User: The target is a DUF4232 domain-containing protein from Streptomyces, possibly just one domain of it.

Target sequence: MNYMVLEVNNHAGVDCNMPGFPRLRFDDAQAATPVYEDSKPQAVVTLAPGETAYAAIRTSSADGSGQNGYKATSLEVFLEGSDDSKSVELPGGSVYIDENAQVTYWQSDLSNALD

Starting 94-residue minibinder: GYYVEVEPLEVDGDRVKLRVRVFDENDLDKELMVKELYVDRKNRRVEVDGDSYPQNKLSEVKTVDDLIELFKKKLSSNPAFQLLGFLSFIIREV

Predicted complex (target, then binder):
Amino acid sequence: MNYMVLEVNNHAGVDCNMPGFPRLRFDDAQAATPVYEDSKPQAVVTLAPGETAYAAIRTSSADGSGQNGYKATSLEVFLEGSDDSKSVELPGGSVYIDENAQVTYWQSDLSNALD
Amino acid sequence: GYYVEVEPLEVDGDRVKLRVRVFDENDLDKELMVKELYVDRKNRRVEVDGDSYPQNKLSEVKTVDDLIELFKKKLSSNPAFQLLGFLSFIIREV
């Protein structure tokens, strides 16, 4: 597996603007996962109550060319402009991460996130 | 933006229970959301709807009035985004 999707659901009773992209910290990584700049949406995603946004996460190179890979067992998600984080469970408890990892901007639907 | 009221309901040392009400700034009769926040100043965490999250800005809070101002300011423009307890996150495999 070298792709995952981060889903965020708005449980509030008000609209939620989702600017930027999720800042991801796998284990004790010193830098956040780089963003795929070409994924920037034309307009900031807004979630009505109950709606979901998506960010695709490439964890490693599909061709095995990545360097310095390791098995991460935790993920923290930070939203743009916030020092607050949420720990999110990884599928199967762990994921292989290498130096080619990257994340998309928030998207309004899953197919846009996976392009 | 929104008009936000923050009311302290209980104060017990470093633990404070707040009621937050969010109104449409263009129609103050329209209450859009009400939440209760359980603030732990010592451990710098906030609980909302049964889930607990870190809130590092609590280290700057010295009084209950500081706490009220923190949340009024934090929630005035994009309240669901500003508190992680209003959002849920799931990772799925592709």
């Amino acid at each position: 597996m070298n792709y995952m999707v981060l889903e965020v659901n708005n449980h509030a009773g008000v609209d939620c603007n989702m600017p930027g992209f999720p800042r991801l910290r796998f284990d004790d990584a010193q830098a956040a996962t780089p963003v795929y700049e070409d994924s920037k949406p034309q307009a900031v995603v807004t979630l009505a109550p109950g709606e979901t946004a998506y960010a695709a996460i490439r964890t490693s190179s599909a061709d095995g060319s990545g360097q310095n890979g390791y098995k991460a067992t935790s993920l923290e998600v930070f939203l743009e402009g916030s020092d607050d984080s949420k720990s999110v469970e990884l599928p199967g408890g762990s994921v292989y991460i290498d130096e080619n990892a990257q994340v998309t901007y928030w998207q309004s639907d899953l197919s846009n996130a996976l392009d | 933006g929104y008009y936000v009221e923050v009311e302290p309901l209980e104060v017990d040392g470093d633990r404070v229970k707040l009621r937050v009400r969010v109104f449409d700034e263009n129609d103050l009769d329209k209450e859009l959301m009400v939440k209760e926040l359980y603030v732990d100043r010592k451990n710098r965490r906030v609980e909302v709807d049964g889930d607990s999250y870190p809130q590092n800005k609590l280290s700057e809070v010295k009084t209950v009035d500081d706490l009220i101002e923190l949340f009024k300011k934090k929630l005035s423009s994009n309240p669901a985004f500003q508190l992680l307890g209003f959002l849920s996150f799931i990772i799925r495999e592709v």

How does the binder sit?

Expert: Every structure and outcome here is computed, not measured. The binder's last strand pairs backbone to backbone with target V5, E7 and N9, laying binder F89 and I91 against hydrophobic side chains. The preceding loop covers target C16 and L79, while binder Q55, N56 and K74 make polar contacts with target D84. This design is our first lead.

User: Binder F81 rests against target C16, M18, P19, L79 and E80. Evaluate F81L: better binder, worse binder, or equivalent?

Expert: Equivalent, as predicted, so the lead stays. Leucine keeps target P19 and L79 and adds G81, but loses the rest. An aromatic ring seems dispensable here.

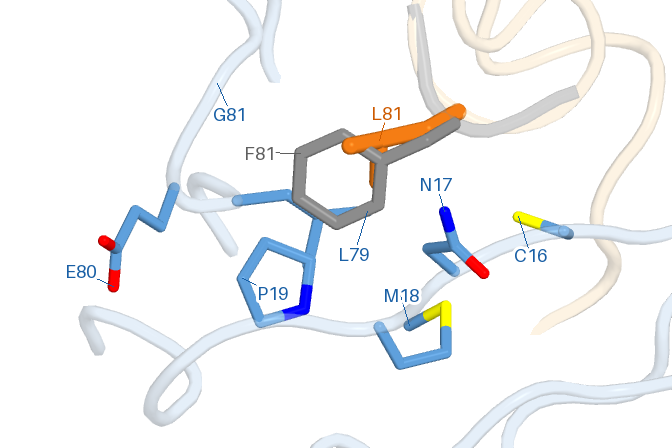
F81L near target P19, L79 and G81, with the old side chain gray, the new one orange and target residues blue. Dashes in these pictures mark polar contacts in a single prediction; the text counts only contacts that most of the models share.

User: Binder A80 touches target C16, and binder F86 forms backbone bonds with target H11 and A12. Is A80L/F86L predicted to bind more strongly?

Expert: No, it appears weaker and is dropped. L80 adds target A12 and V14, but L86 loses A12, and binder Y2 and M33 lose their contacts. The loop may sit less well, though neither mutation can be blamed individually.

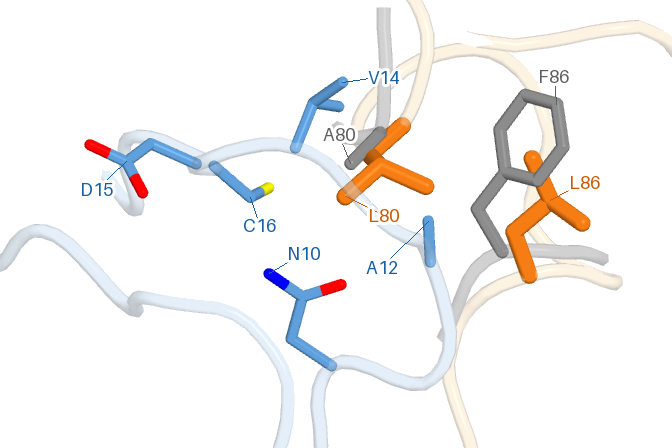
A80L/F86L near target A12, V14 and C16.

User: Binder P54 only grazes target D84 and S85, while binder I91 contacts target M4, L6, L75, V88 and P91. How would P54M/I91L change the interaction?

Expert: It is predicted to strengthen it, and this becomes the current lead. M54 pairs its backbone with target S85, plausibly because methionine has the amide hydrogen proline lacks. L91 trades target L75 and V88 for L90, and binder Q55 loses its hydrogen bond to target D84. The credit cannot be divided between the mutations.

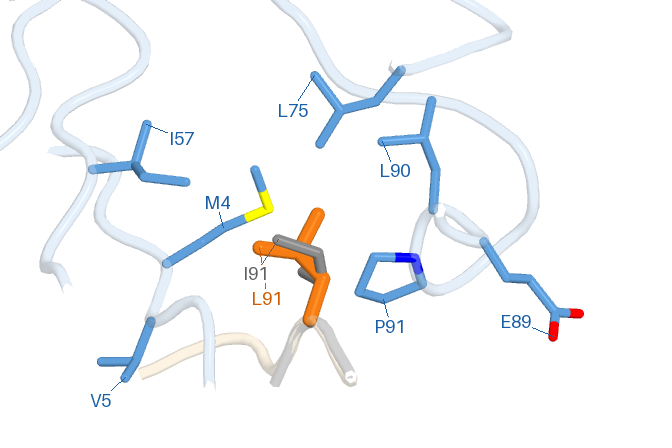
I91L near target M4, L90 and P91.

User: Binder A80 still touches target C16. Would A80M bind better or worse than the current lead?

Expert: Far worse in the prediction, so alanine stays. Methionine keeps target C16, but binder N78 loses its hold on target N17. A long side chain probably pushes the loop out of place.

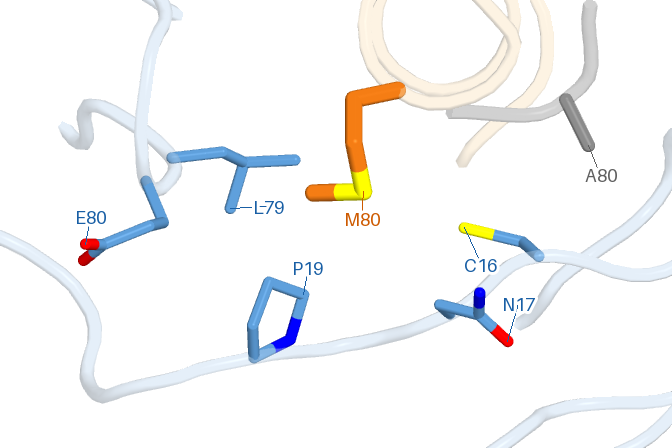
A80M near target C16 and N17, with the old binder overlaid on the new pose.

User: Binder Q55 leans against target D84. How do you rate Q55V?

Expert: A worse binder by prediction, and it is set aside. Valine still touches target D84, but binder N56 and N78 lose hydrogen bonds to target D83 and N17. A nonpolar side chain may be a poor neighbor for the carboxylate.

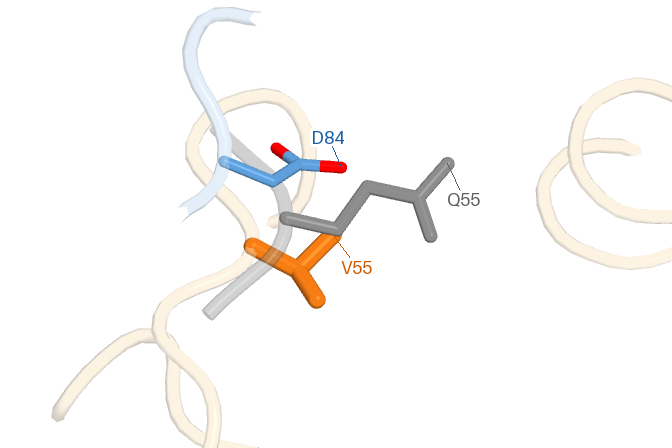
Q55V beside target D84.

User: Binder F89 sits among target L6, V8, V77, L79, K86, V88 and W106. Is F89Y expected to bind more strongly?

Expert: No, it is expected to bind more weakly, so phenylalanine stays. Tyrosine retains only target V8, K86 and V88. Its hydroxyl probably fits poorly in this largely hydrophobic pocket.

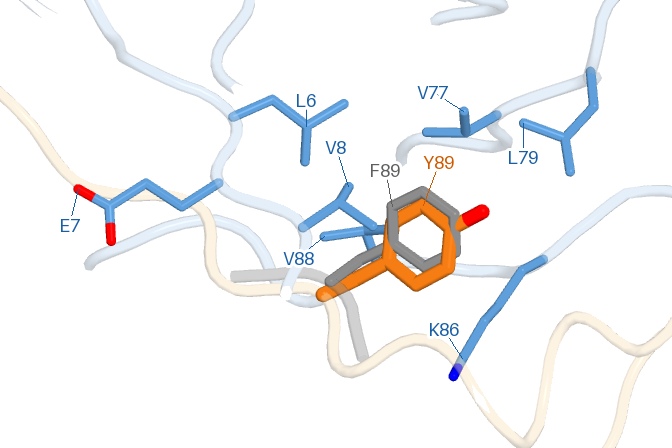
F89Y among target L6, V8, V77, L79 and V88.

User: Binder F86 touches target A12 and bonds to the backbone of target H11. How would F86H change the interaction?

Expert: It likely wouldn't, and the lead stands. Histidine keeps both contacts, although binder M33 loses target A12. The smaller ring appears sufficient.

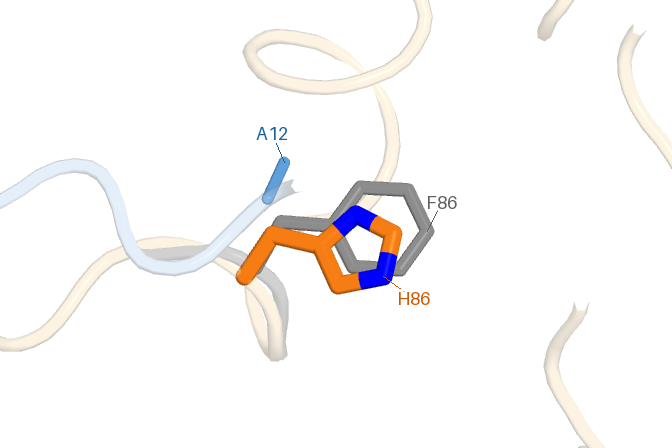
F86H beside target A12.

User: Binder S88 pairs its backbone with target N9. Would S88K bind better or worse?

Expert: Neither; it is predicted about the same and isn't kept. Lysine preserves the pairing and also touches target H11. The backbone seems to do the work here.

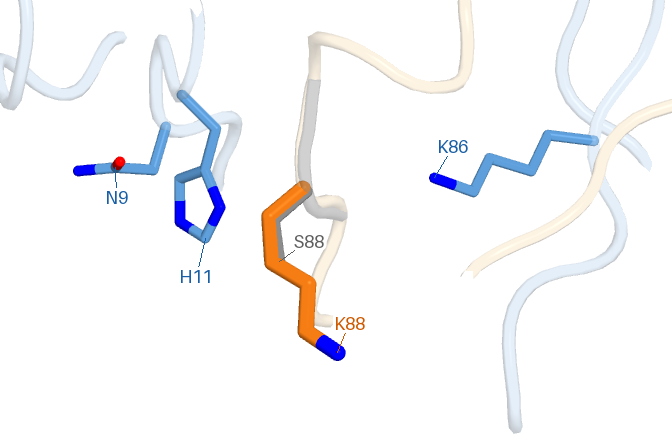
S88K near target N9 and H11.

User: Binder L87 contacts target V8, N10 and K86. Binder R92 pairs with target V5 and forms a salt bridge with target E7. What is your assessment of L87I/R92M?

Expert: A far worse binder by prediction, so it is discarded. The complex cannot be placed reliably, leaving no new contacts to interpret. Losing the charge or adding a branch beside the backbone could each be responsible.

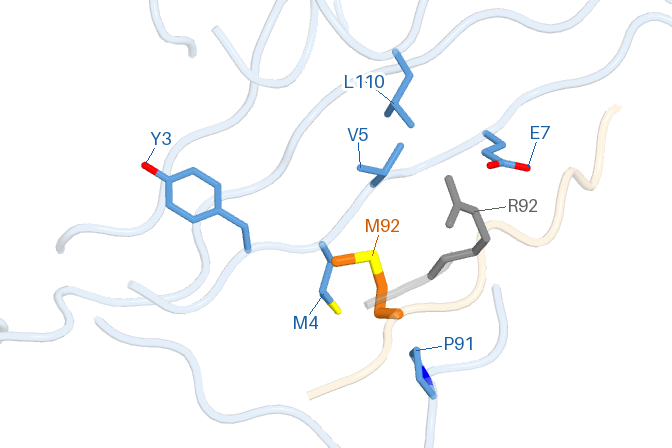
R92M near target V5 and E7, with the variant overlaid on the earlier design's pose.

User: Binder L91 meets target M4, L6, L90 and P91. Is L91Q predicted to bind more strongly?

Expert: No, it appears comparable, and leucine stays. Glutamine touches target L6, L75, V88 and P91. Perhaps its methylene groups supply enough nonpolar surface.

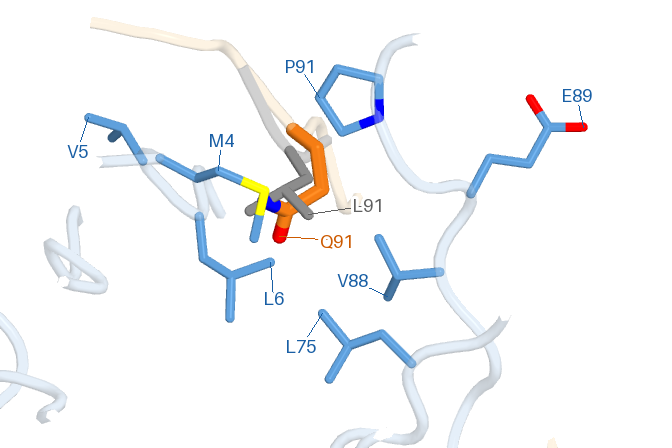
L91Q near target L6, L75, V88 and P91.

User: Binder K57 just brushes target D83, and binder A80 touches target C16. What would K57L/A80S do?

Expert: It would greatly weaken predicted binding, so neither is kept. L57 has no lasting contact, S80 moves over to target S82 and D84, and binder M54 loses its pairing with target S85. This suggests a shifted pose, which either mutation could cause.

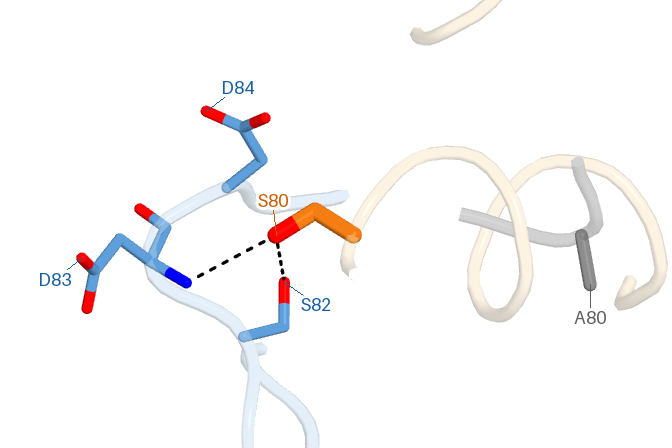
A80S near target S82 and D84, with the old binder overlaid on the new pose.

User: Binder Q55 still leans on target D84 without a hydrogen bond. Would Q55S bind better or worse than the current lead?

Expert: Better in the prediction, making it the current lead. Serine hydrogen-bonds to target D84, though a few contacts elsewhere lapse. Its short hydroxyl side chain seems well placed for the carboxylate, offering a bond valine cannot.

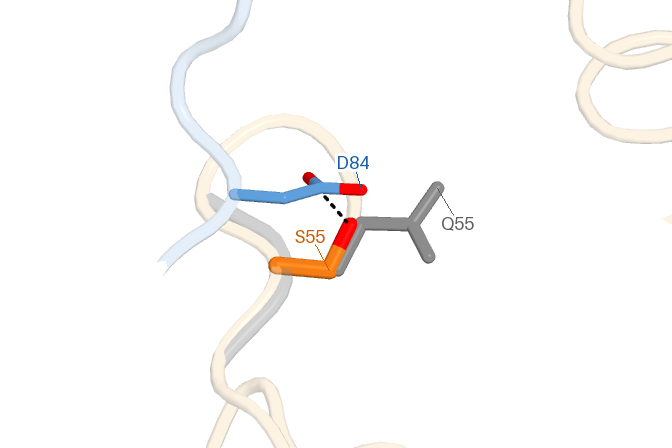
Q55S beside target D84.

User: Binder D51 and K74 form salt bridges with target K86 and D84, respectively. Is D51V/K74R better, worse or equivalent?

Expert: Worse, as modelled, and it is dropped. R74 keeps its bridge, while V51 hardly reaches target K86. The lost charge pair is a plausible cause, but neither mutation is tested alone.

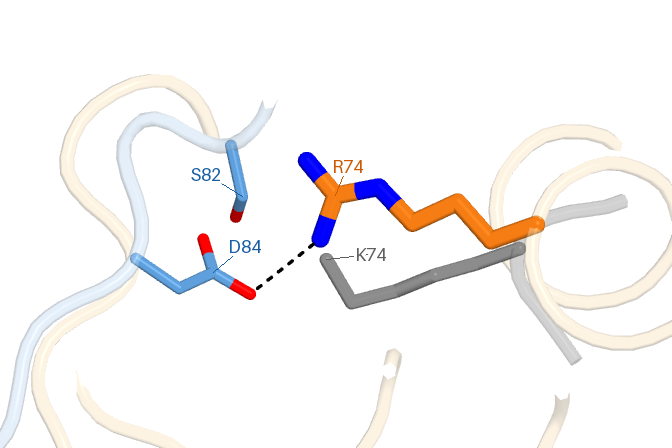
K74R near target S82 and D84.

User: Binder L84 lies against target L79, D84 and S85. Is L84I predicted to bind more strongly?

Expert: Yes, it appears stronger and becomes the current lead. Isoleucine keeps target L79 and S85 but releases D84. Binder K35 and D49 gain hydrogen bonds to target H11, and binder M33 reaches target G13. The different branching may reseat the loop and its neighbors.

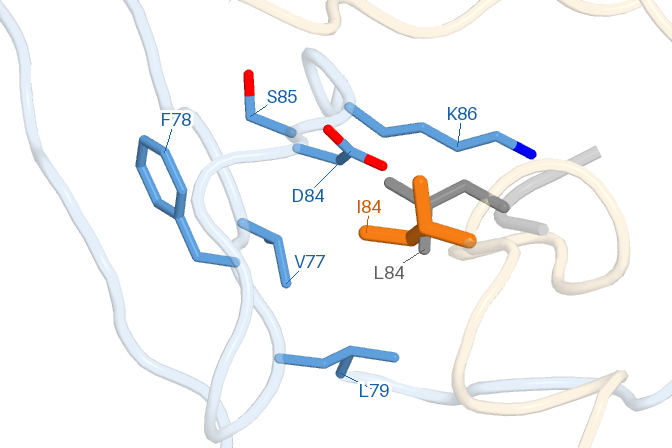
L84I near target L79, D84 and S85.

User: Binder F86 still contacts target H11 and A12. How would F86Y change the interaction?

Expert: It is predicted to weaken it, so phenylalanine stays. Tyrosine still meets both, but the newly gained contacts of binder M33, K35 and D49 vanish. Since histidine was tolerated in an earlier lead, length seems a likelier problem than polarity.

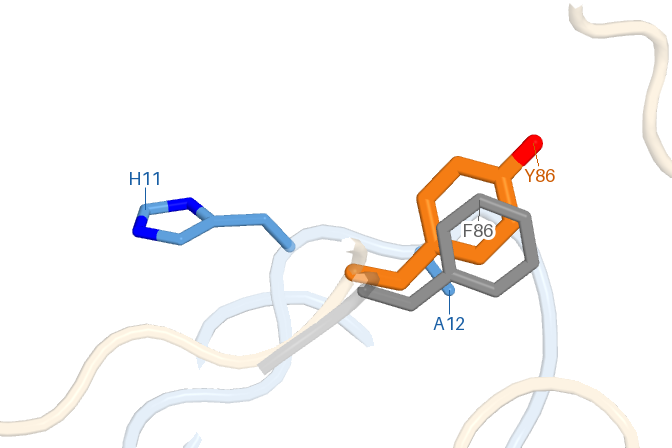
F86Y beside target H11 and A12.

User: Binder R92 pairs with target V5 and bridges to target E7. Would R92K bind better or worse?

Expert: Neither; the prediction is about level, and arginine stays. Lysine preserves both interactions, though binder K35 loses target H11. Either positive side chain seems to satisfy the glutamate.

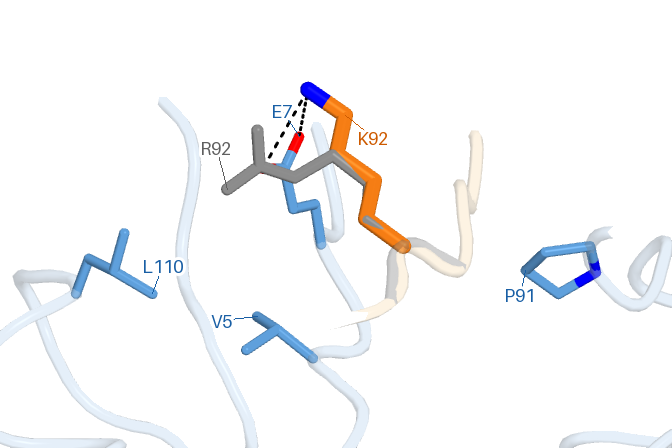
R92K near target V5 and E7.

User: Binder I84 touches target L79 and S85, and binder R92 retains its bridge to target E7. How does I84L/R92H compare?

Expert: A worse binder by prediction, so it isn't adopted. L84 touches target D84 again, and the contacts gained with isoleucine disappear. H92 hydrogen-bonds to target E7 without a salt bridge. Undoing L84I probably contributes, leaving histidine's share unclear.

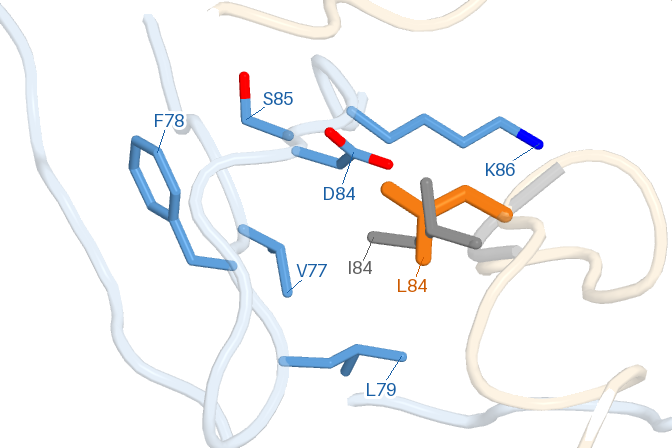
I84L near target L79, D84 and S85.

User: Binder L32 rests on target V14. Is L32K predicted to bind more strongly?

Expert: No, it appears comparable, and leucine stays. Lysine also touches target V14, presumably through its hydrocarbon stem.

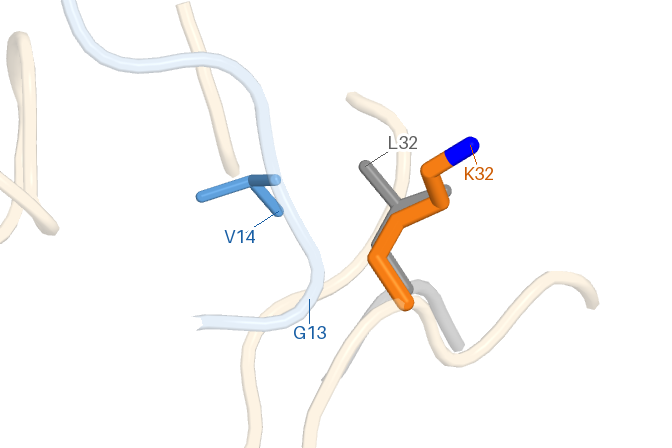
L32K near target G13 and V14.

User: Which design is best overall, and what does this target want?

Expert: The best carries P54M/Q55S/L84I/I91L. It is predicted to bind far better than the start, with a confidently modelled interface.

Final sequence: GYYVEVEPLEVDGDRVKLRVRVFDENDLDKELMVKELYVDRKNRRVEVDGDSYMSNKLSEVKTVDDLIELFKKKLSSNPAFQLIGFLSFILREV

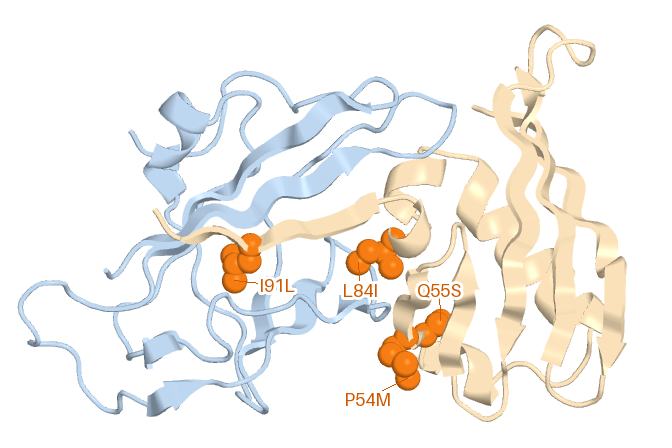
The whole final complex, with the target pale blue, the binder pale orange and side chains that differ from the start as orange spheres.

The predictions favor a binder strand paired along target Y3 to N9, with binder F89 in the hydrophobic pocket around target L6, V8 and V77. In the binder's loop, they favor small alanine at 80 against target C16, and a hydrophobic residue at 81 and isoleucine at 84 against target L79. They also favor backbone pairing from binder 54 to target S85, and serine at binder 55 for target D84. The preferred designs keep charges complementary: positive at binder 74 and 92 for target D84 and E7, negative at binder 51 for target K86.

Binder positions 32, 88 and 91 tolerate the polar replacements tried. The predictions argue against bulk at binder 80, valine at 55, and tyrosine at 86 or 89.